The target was an HTH cro/C1-type domain-containing protein.

Target sequence: MDWQKLLKEIYASGLTQKEMAKKLGVSQPWVNAVLQGRRGKKVSFDIGMAIKSLHETVKVKKIKQITYE

Starting minibinder sequence: SNHRPLSDRQDARLNELLFPILDDLEKYASKETRAEVDSIMAHAKVETRREARLLVESILDAAAKYPKINKKRDRRLKAFDLIQ

All structures and binding effects described here were computed rather than measured, and they may be mistaken.

Trial 1 put tryptophan in place of binder Leu14 and glutamate in place of Arg34, and predicted affinity fell far below that of the starting sequence, the initial working design. Trp14 packed on target Pro29, which leucine had only grazed, while position 34 stayed at the fringe of target Arg39. However, the pose shifted, binder Leu18 left Pro29, and binder Glu26 lost its salt bridge to Arg39. These losses probably outweighed the new packing, although neither mutation could be blamed individually.

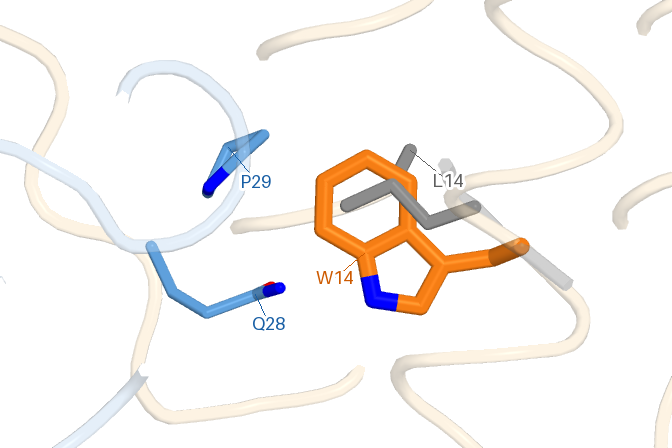
Tryptophan in place of Leu14 near target Gln28 and Pro29, with the old side chain gray, the new one orange and target residues blue. These views use one predicted model apiece and draw its polar contacts as dashes; a bond that most other predictions lack is treated as absent in the text.

In trial 2, the mutant with phenylalanine in place of binder Asn15 was expected to bind far less avidly than the working design. Asn15, in the first helix, had rested against target Asn32, whereas the mutant could not be placed reliably on the target. A large nonpolar ring may have been a poor fit where a small amide had met a polar neighbor.

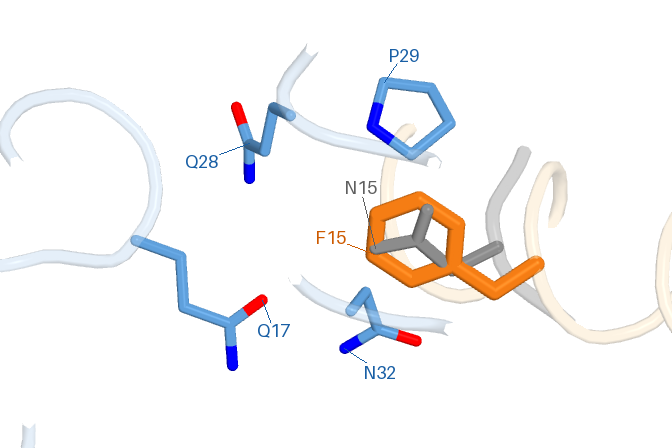
Phenylalanine in place of Asn15, with target Gln17, Gln28, Pro29 and Asn32.

The trial 3 variant, with phenylalanine in place of binder Leu6, was a weaker predicted binder than the working design. Both residues hydrogen-bonded to target Lys18 through the backbone of this loop position. The ring added no contact, and the contacts did not explain the decline.

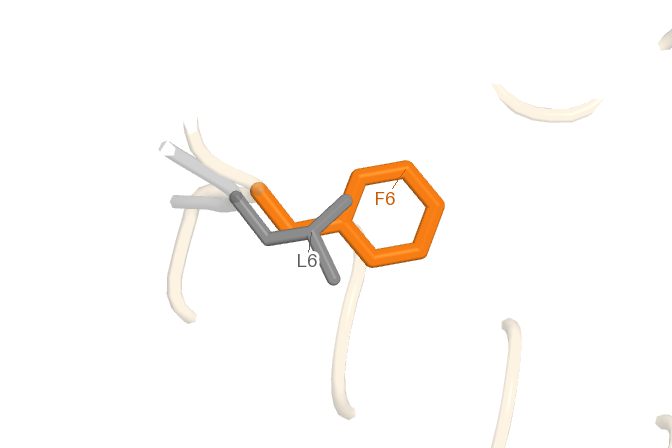
Phenylalanine in place of Leu6, with no target residue near enough to be drawn.

According to the prediction for trial 4, glycine in place of binder Ala44 made the design about as good at holding the target as before. This loop residue only brushed target Ser27 in either form, so its methyl group apparently contributed little. Binder Val46 gained packing on Ser27 without an evident benefit, and the mutation was not kept.

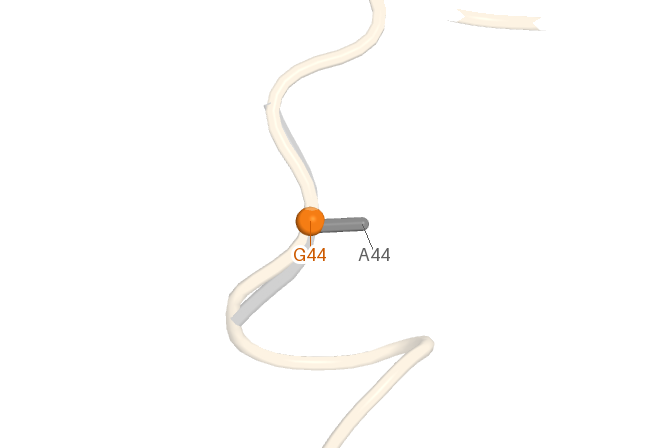
Glycine in place of Ala44, with no target residue within drawing range.

In trial 5, tyrosine in place of binder Asn15, together with leucine in place of Ala42, greatly weakened predicted affinity. Ala42, in the second helix, had packed on target Trp30 and formed a backbone-to-backbone hydrogen bond with target Ser27. No dependable pose emerged for the variant. Leucine may have crowded that close approach, but an aromatic ring at position 15 had already been damaging alone.

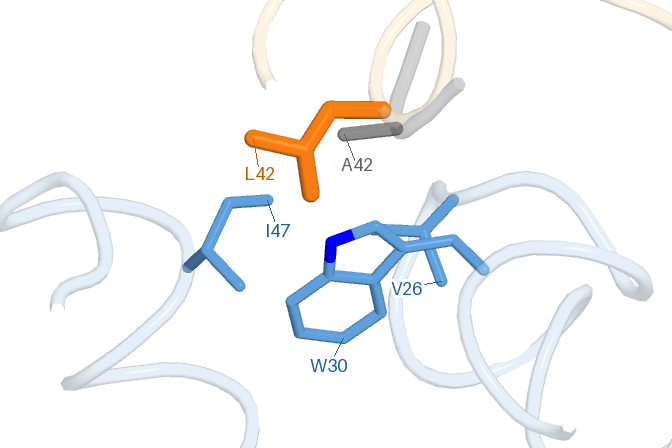
Leucine in place of Ala42, with target Val26, Trp30 and Ile47.

Introduced together in trial 6, tryptophan in place of binder Asn15 and tyrosine in place of Phe19 were a major setback for predicted binding. Phe19 had lain against target Gln36 and Arg38, one helical turn beyond the contact between Asn15 and target Asn32. The variant's position on the target was uncertain. Bulk at position 15 was again a plausible cause, leaving the effect of the added hydroxyl at 19 unknown.

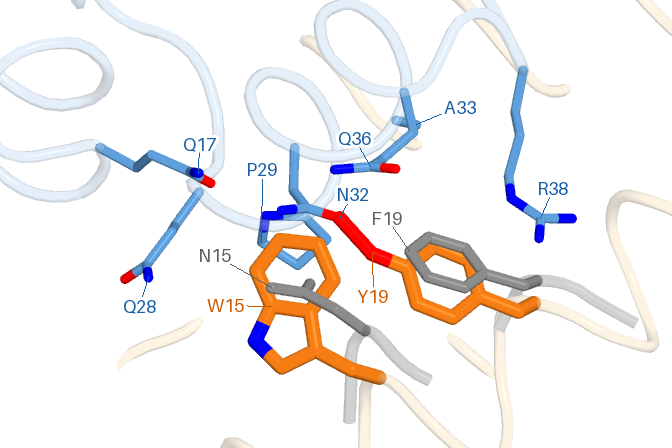
Tryptophan in place of Asn15 and tyrosine in place of Phe19, with target residues including Asn32, Gln36 and Arg38.

Trial 7 combined lysine in place of binder Asp38 with serine in place of Met41, and predicted affinity dropped steeply. Asp38 had packed on target Arg39, while Met41 had covered target Pro29 and Trp30 and hydrogen-bonded to Ser27 through its backbone. The variant yielded no credible complex. Lysine brought a positive charge toward an arginine and serine removed most of a hydrophobic side chain, so either could have been responsible.

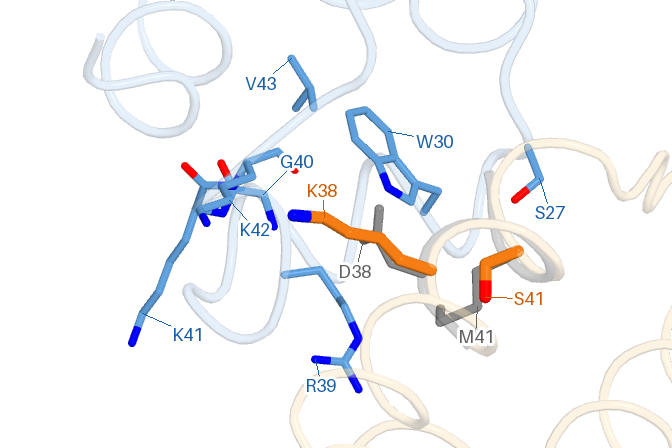
Lysine in place of Asp38 and serine in place of Met41, overlaid on the earlier pose, with target residues including Ser27, Trp30 and Arg39.

The trial 8 mutant, with leucine in place of binder Arg34 and lysine in place of Leu55, was expected to bind much less avidly than the working design. Arg34 had scarcely reached target Arg39, but Leu55, in the third helix, had packed on target Pro29. No reliable binding arrangement was found. A charged amine would be a poor partner for the nonpolar proline ring, although this trial alone could not separate the mutations.

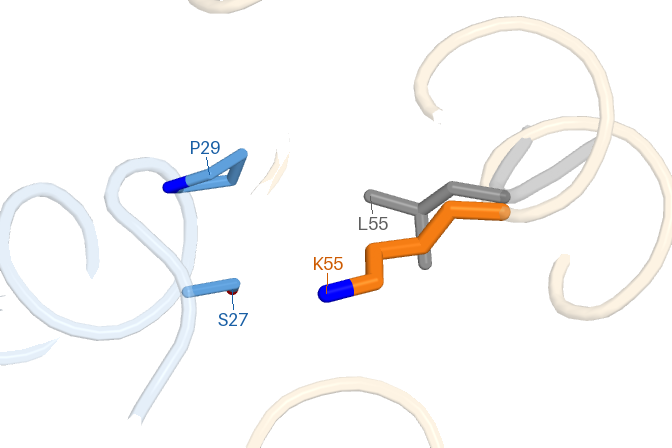
Lysine in place of Leu55, overlaid on the earlier pose, with target Ser27 and Pro29.

Set against the working design, the trial 9 variant, with only leucine in place of binder Arg34, was a stronger predicted binder. This second-helix position remained marginal to target Arg39, so no new contact explained the gain. Leucine may have relieved repulsion between the arginines while preserving the helix. The result also pointed to Lys55 as the harmful mutation in trial 8. Leu34 was carried into the working design.

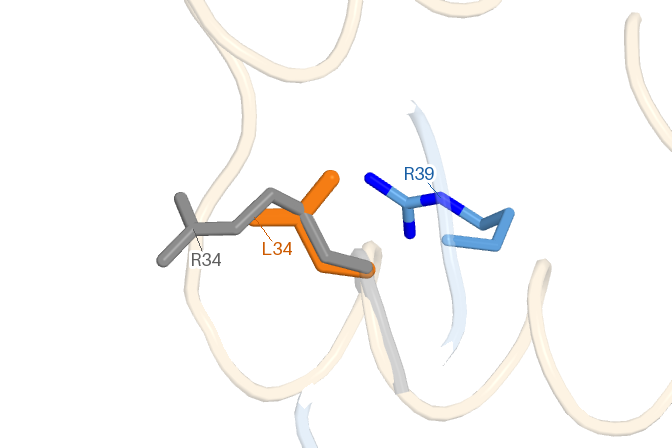
Leucine in place of Arg34, beside target Arg39.

According to the prediction for trial 10, tryptophan in place of binder Asp38 left the design roughly no better or worse at holding the target. In the working design, Asp38 had hydrogen-bonded to target Trp30 and packed on Arg39. Tryptophan spread across target Trp30, Ala33, Arg38 and Arg39, but the hydrogen bond disappeared, as did the salt bridge from binder Glu26 to Arg39. Broader packing seemed to offset the lost polar interactions, and Asp38 was retained.

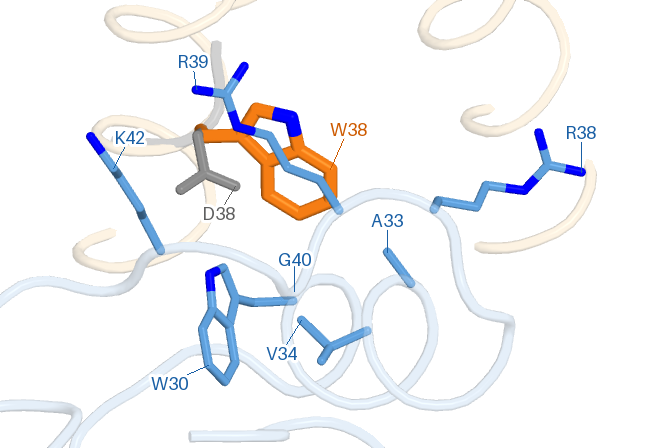
Tryptophan in place of Asp38, with target residues including Trp30, Ala33, Arg38 and Arg39.

In trial 11, histidine in place of binder Asn15 and isoleucine in place of Met41 severely weakened predicted affinity. Asn15 had adjoined target Asn32, and Met41 had reached across target Pro29, Trp30 and Arg39 while its backbone bonded to Ser27. The variant lacked a trustworthy pose. Branched isoleucine may not have matched the flexible reach of methionine, but another ring at position 15 was an equally plausible cause.

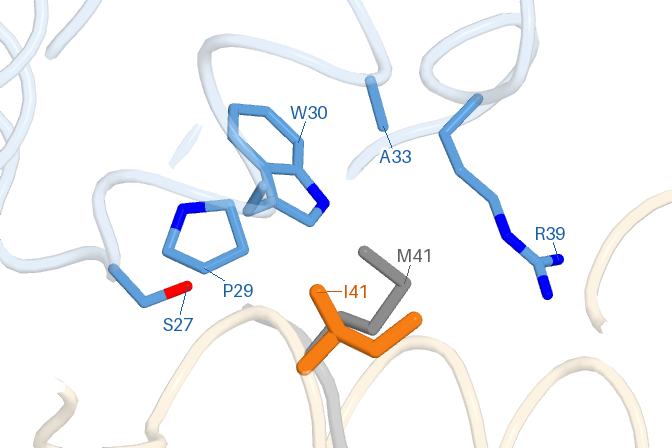
Isoleucine in place of Met41, with target Ser27, Pro29, Trp30, Ala33 and Arg39.

Introduced in trial 12, tyrosine in place of binder Asp11 and threonine in place of Ala44 were an improvement for predicted binding. Asp11, in the first helix, had formed a salt bridge with target Lys18 and packed on Gln28. Tyrosine gave up the bridge and packed on both residues, whose methylene groups can suit an aromatic face. Thr44, like alanine, only skimmed target Ser27.

Elsewhere, binder Asn15 gained a hydrogen bond to target Gln28 and binder Val46 packed on Ser27, while the backbone of binder Leu6 released Lys18. The contacts changed more around Tyr11 than around Thr44, but neither mutation was tested alone. Both entered the working design.

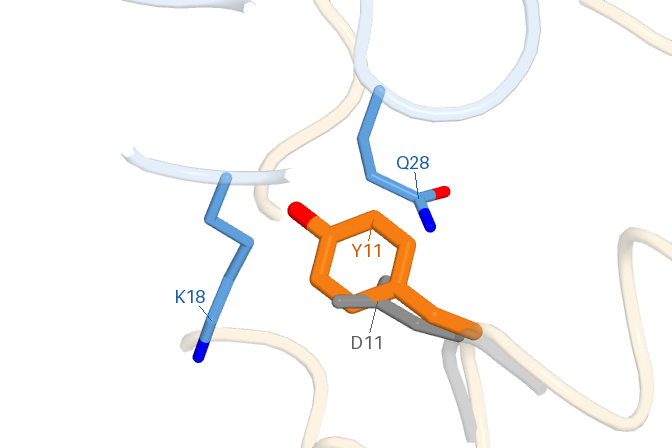
Tyrosine in place of Asp11, with target Lys18 and Gln28.

Trial 13 put tyrosine in place of binder Leu14 and glutamine in place of Asn15, and predicted affinity went sharply down. In the working design, Leu14 packed on target Pro29, while Asn15 bonded to target Gln28 and rested on Asn32. The variant could not be positioned with confidence. Glutamine kept the amide but lengthened it, possibly spoiling the hydrogen bond, and tyrosine may have crowded the proline.

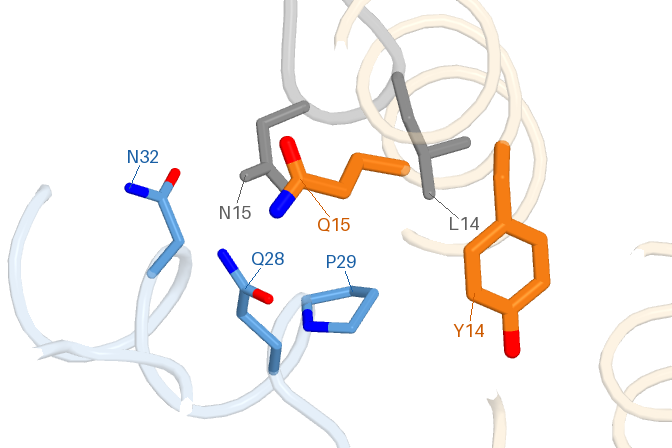
Tyrosine in place of Leu14 and glutamine in place of Asn15, with target Gln28, Pro29 and Asn32.

The trial 14 mutant, with aspartate in place of binder Glu26 and valine in place of Leu55, was expected to bind less avidly than the working design. Aspartate preserved the salt bridge to target Arg39, but valine made no consistent target contact where leucine had reached Pro29. The lost packing was the likelier cause, although a cost from the shorter acid could not be excluded.

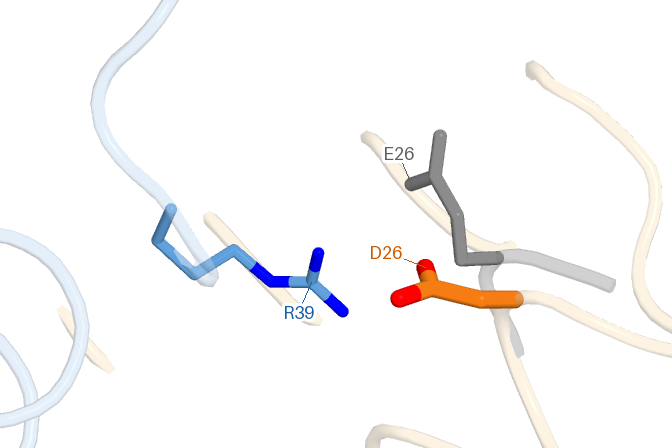
Aspartate in place of Glu26, beside target Arg39.

The trial 15 variant, with lysine in place of binder Met41 and glutamine in place of Ala42, was a far weaker predicted binder than the working design. The original pair had covered target Pro29 and Trp30 and held Ser27 through backbone hydrogen bonds. No convincing pose remained. Charge at position 41 or added bulk at 42 may have disrupted this close-fitting, largely nonpolar patch.

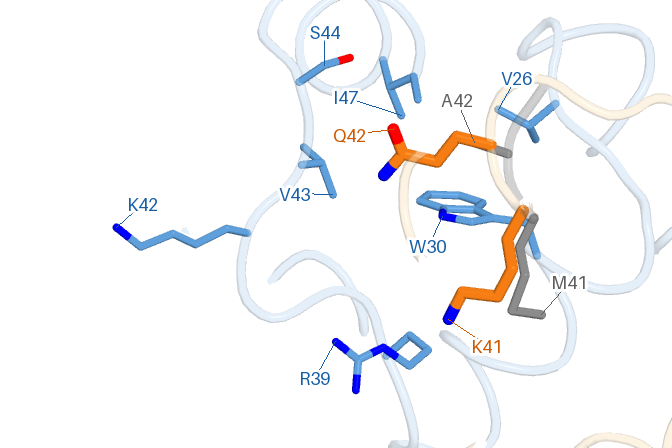
Lysine in place of Met41 and glutamine in place of Ala42, overlaid on the earlier pose, with target residues including Val26, Trp30 and Arg39.

According to the prediction for trial 16, tyrosine in place of binder Leu14 and proline in place of Glu26 made the design much worse at holding the target. Leu14 had packed on target Pro29 and Glu26 had paired with target Arg39, but the variant's placement was unresolved. Proline removed the negative charge and probably distorted the first helix. Tyrosine may also have contributed, since every variant with an aromatic residue at position 14 had fared badly, though always alongside another mutation.

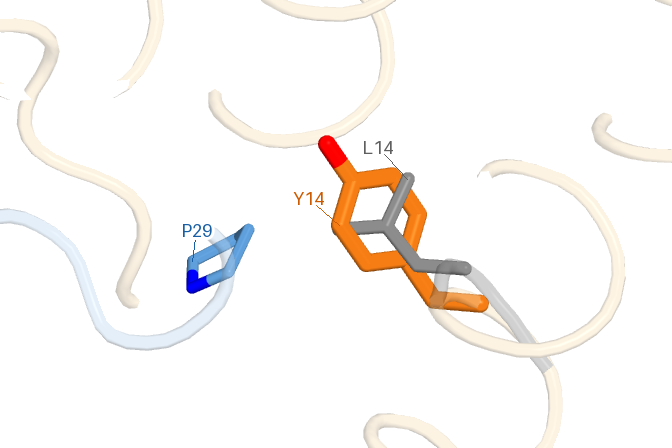
Tyrosine in place of Leu14, beside target Pro29.

In trial 17, proline in place of binder Leu34 drastically weakened predicted affinity. Leucine had made only glancing contact with target Arg39, yet the mutant had no reliable pose. Proline lacks the backbone amide hydrogen used in helical bonding, so it probably disturbed the second helix, which also carried binder Asp38, Met41 and Ala42.

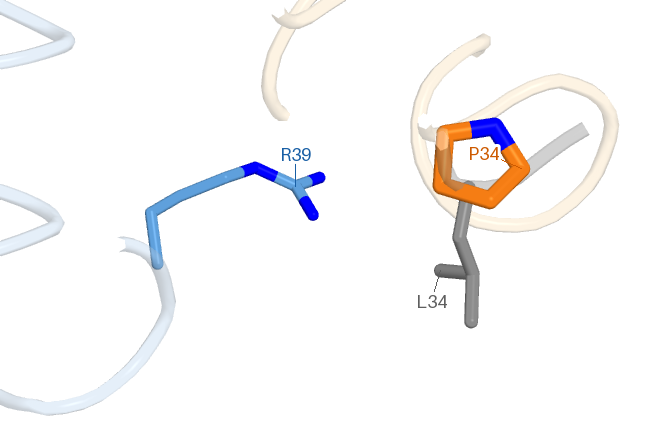
Proline in place of Leu34, beside target Arg39.

The best design overall came from trial 12 and carried tyrosine in place of Asp11, leucine in place of Arg34 and threonine in place of Ala44. It was predicted to bind far better than the starting design, with a confidently modelled interface.

Final sequence: SNHRPLSDRQYARLNELLFPILDDLEKYASKETLAEVDSIMAHTKVETRREARLLVESILDAAAKYPKINKKRDRRLKAFDLIQ

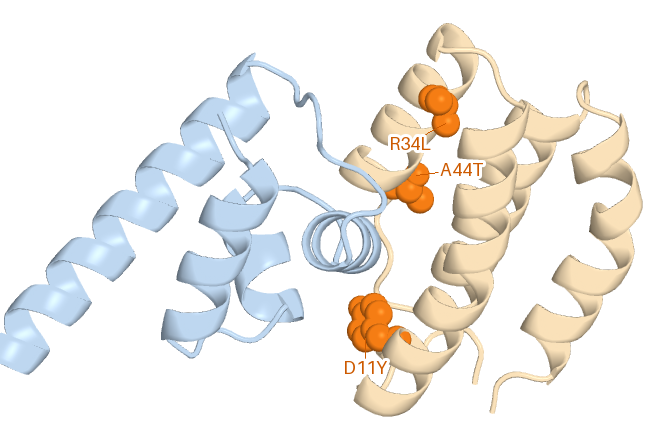
The final complex, with the target pale blue, the binder pale orange and the side chains that differ from the start as orange spheres.

The predictions favored nonpolar cover for target Pro29 and Trp30. Binder Leu14, Leu18, Met41, Val46 and Leu55 surrounded the proline, while Met41 and the small Ala42 packed on the tryptophan and held target Ser27 through their backbones. Variants with a shorter or charged residue at 55, or any replacement at 14, 41 or 42, fared worse, although all carried a second mutation. Beside this patch, the predictions favored the compact amide of binder Asn15 against target Gln28 and Asn32, and Tyr11, in combination with Thr44, against target Lys18 and Gln28.

The target's basic residues were met by acids in the final model: binder Asp8 paired with Lys18, Asp23 with Arg38, and Glu26 and Asp38 with Arg39. Binder Phe19 added packing on target Gln36 and Arg38, and binder Leu22 on Arg39. Position 38 tolerated tryptophan without gain, and leucine was preferred to arginine at 34. The predictions argued for avoiding larger side chains at 15, phenylalanine at 6, positive charge near target Arg39, and proline in the helices that carried the interface.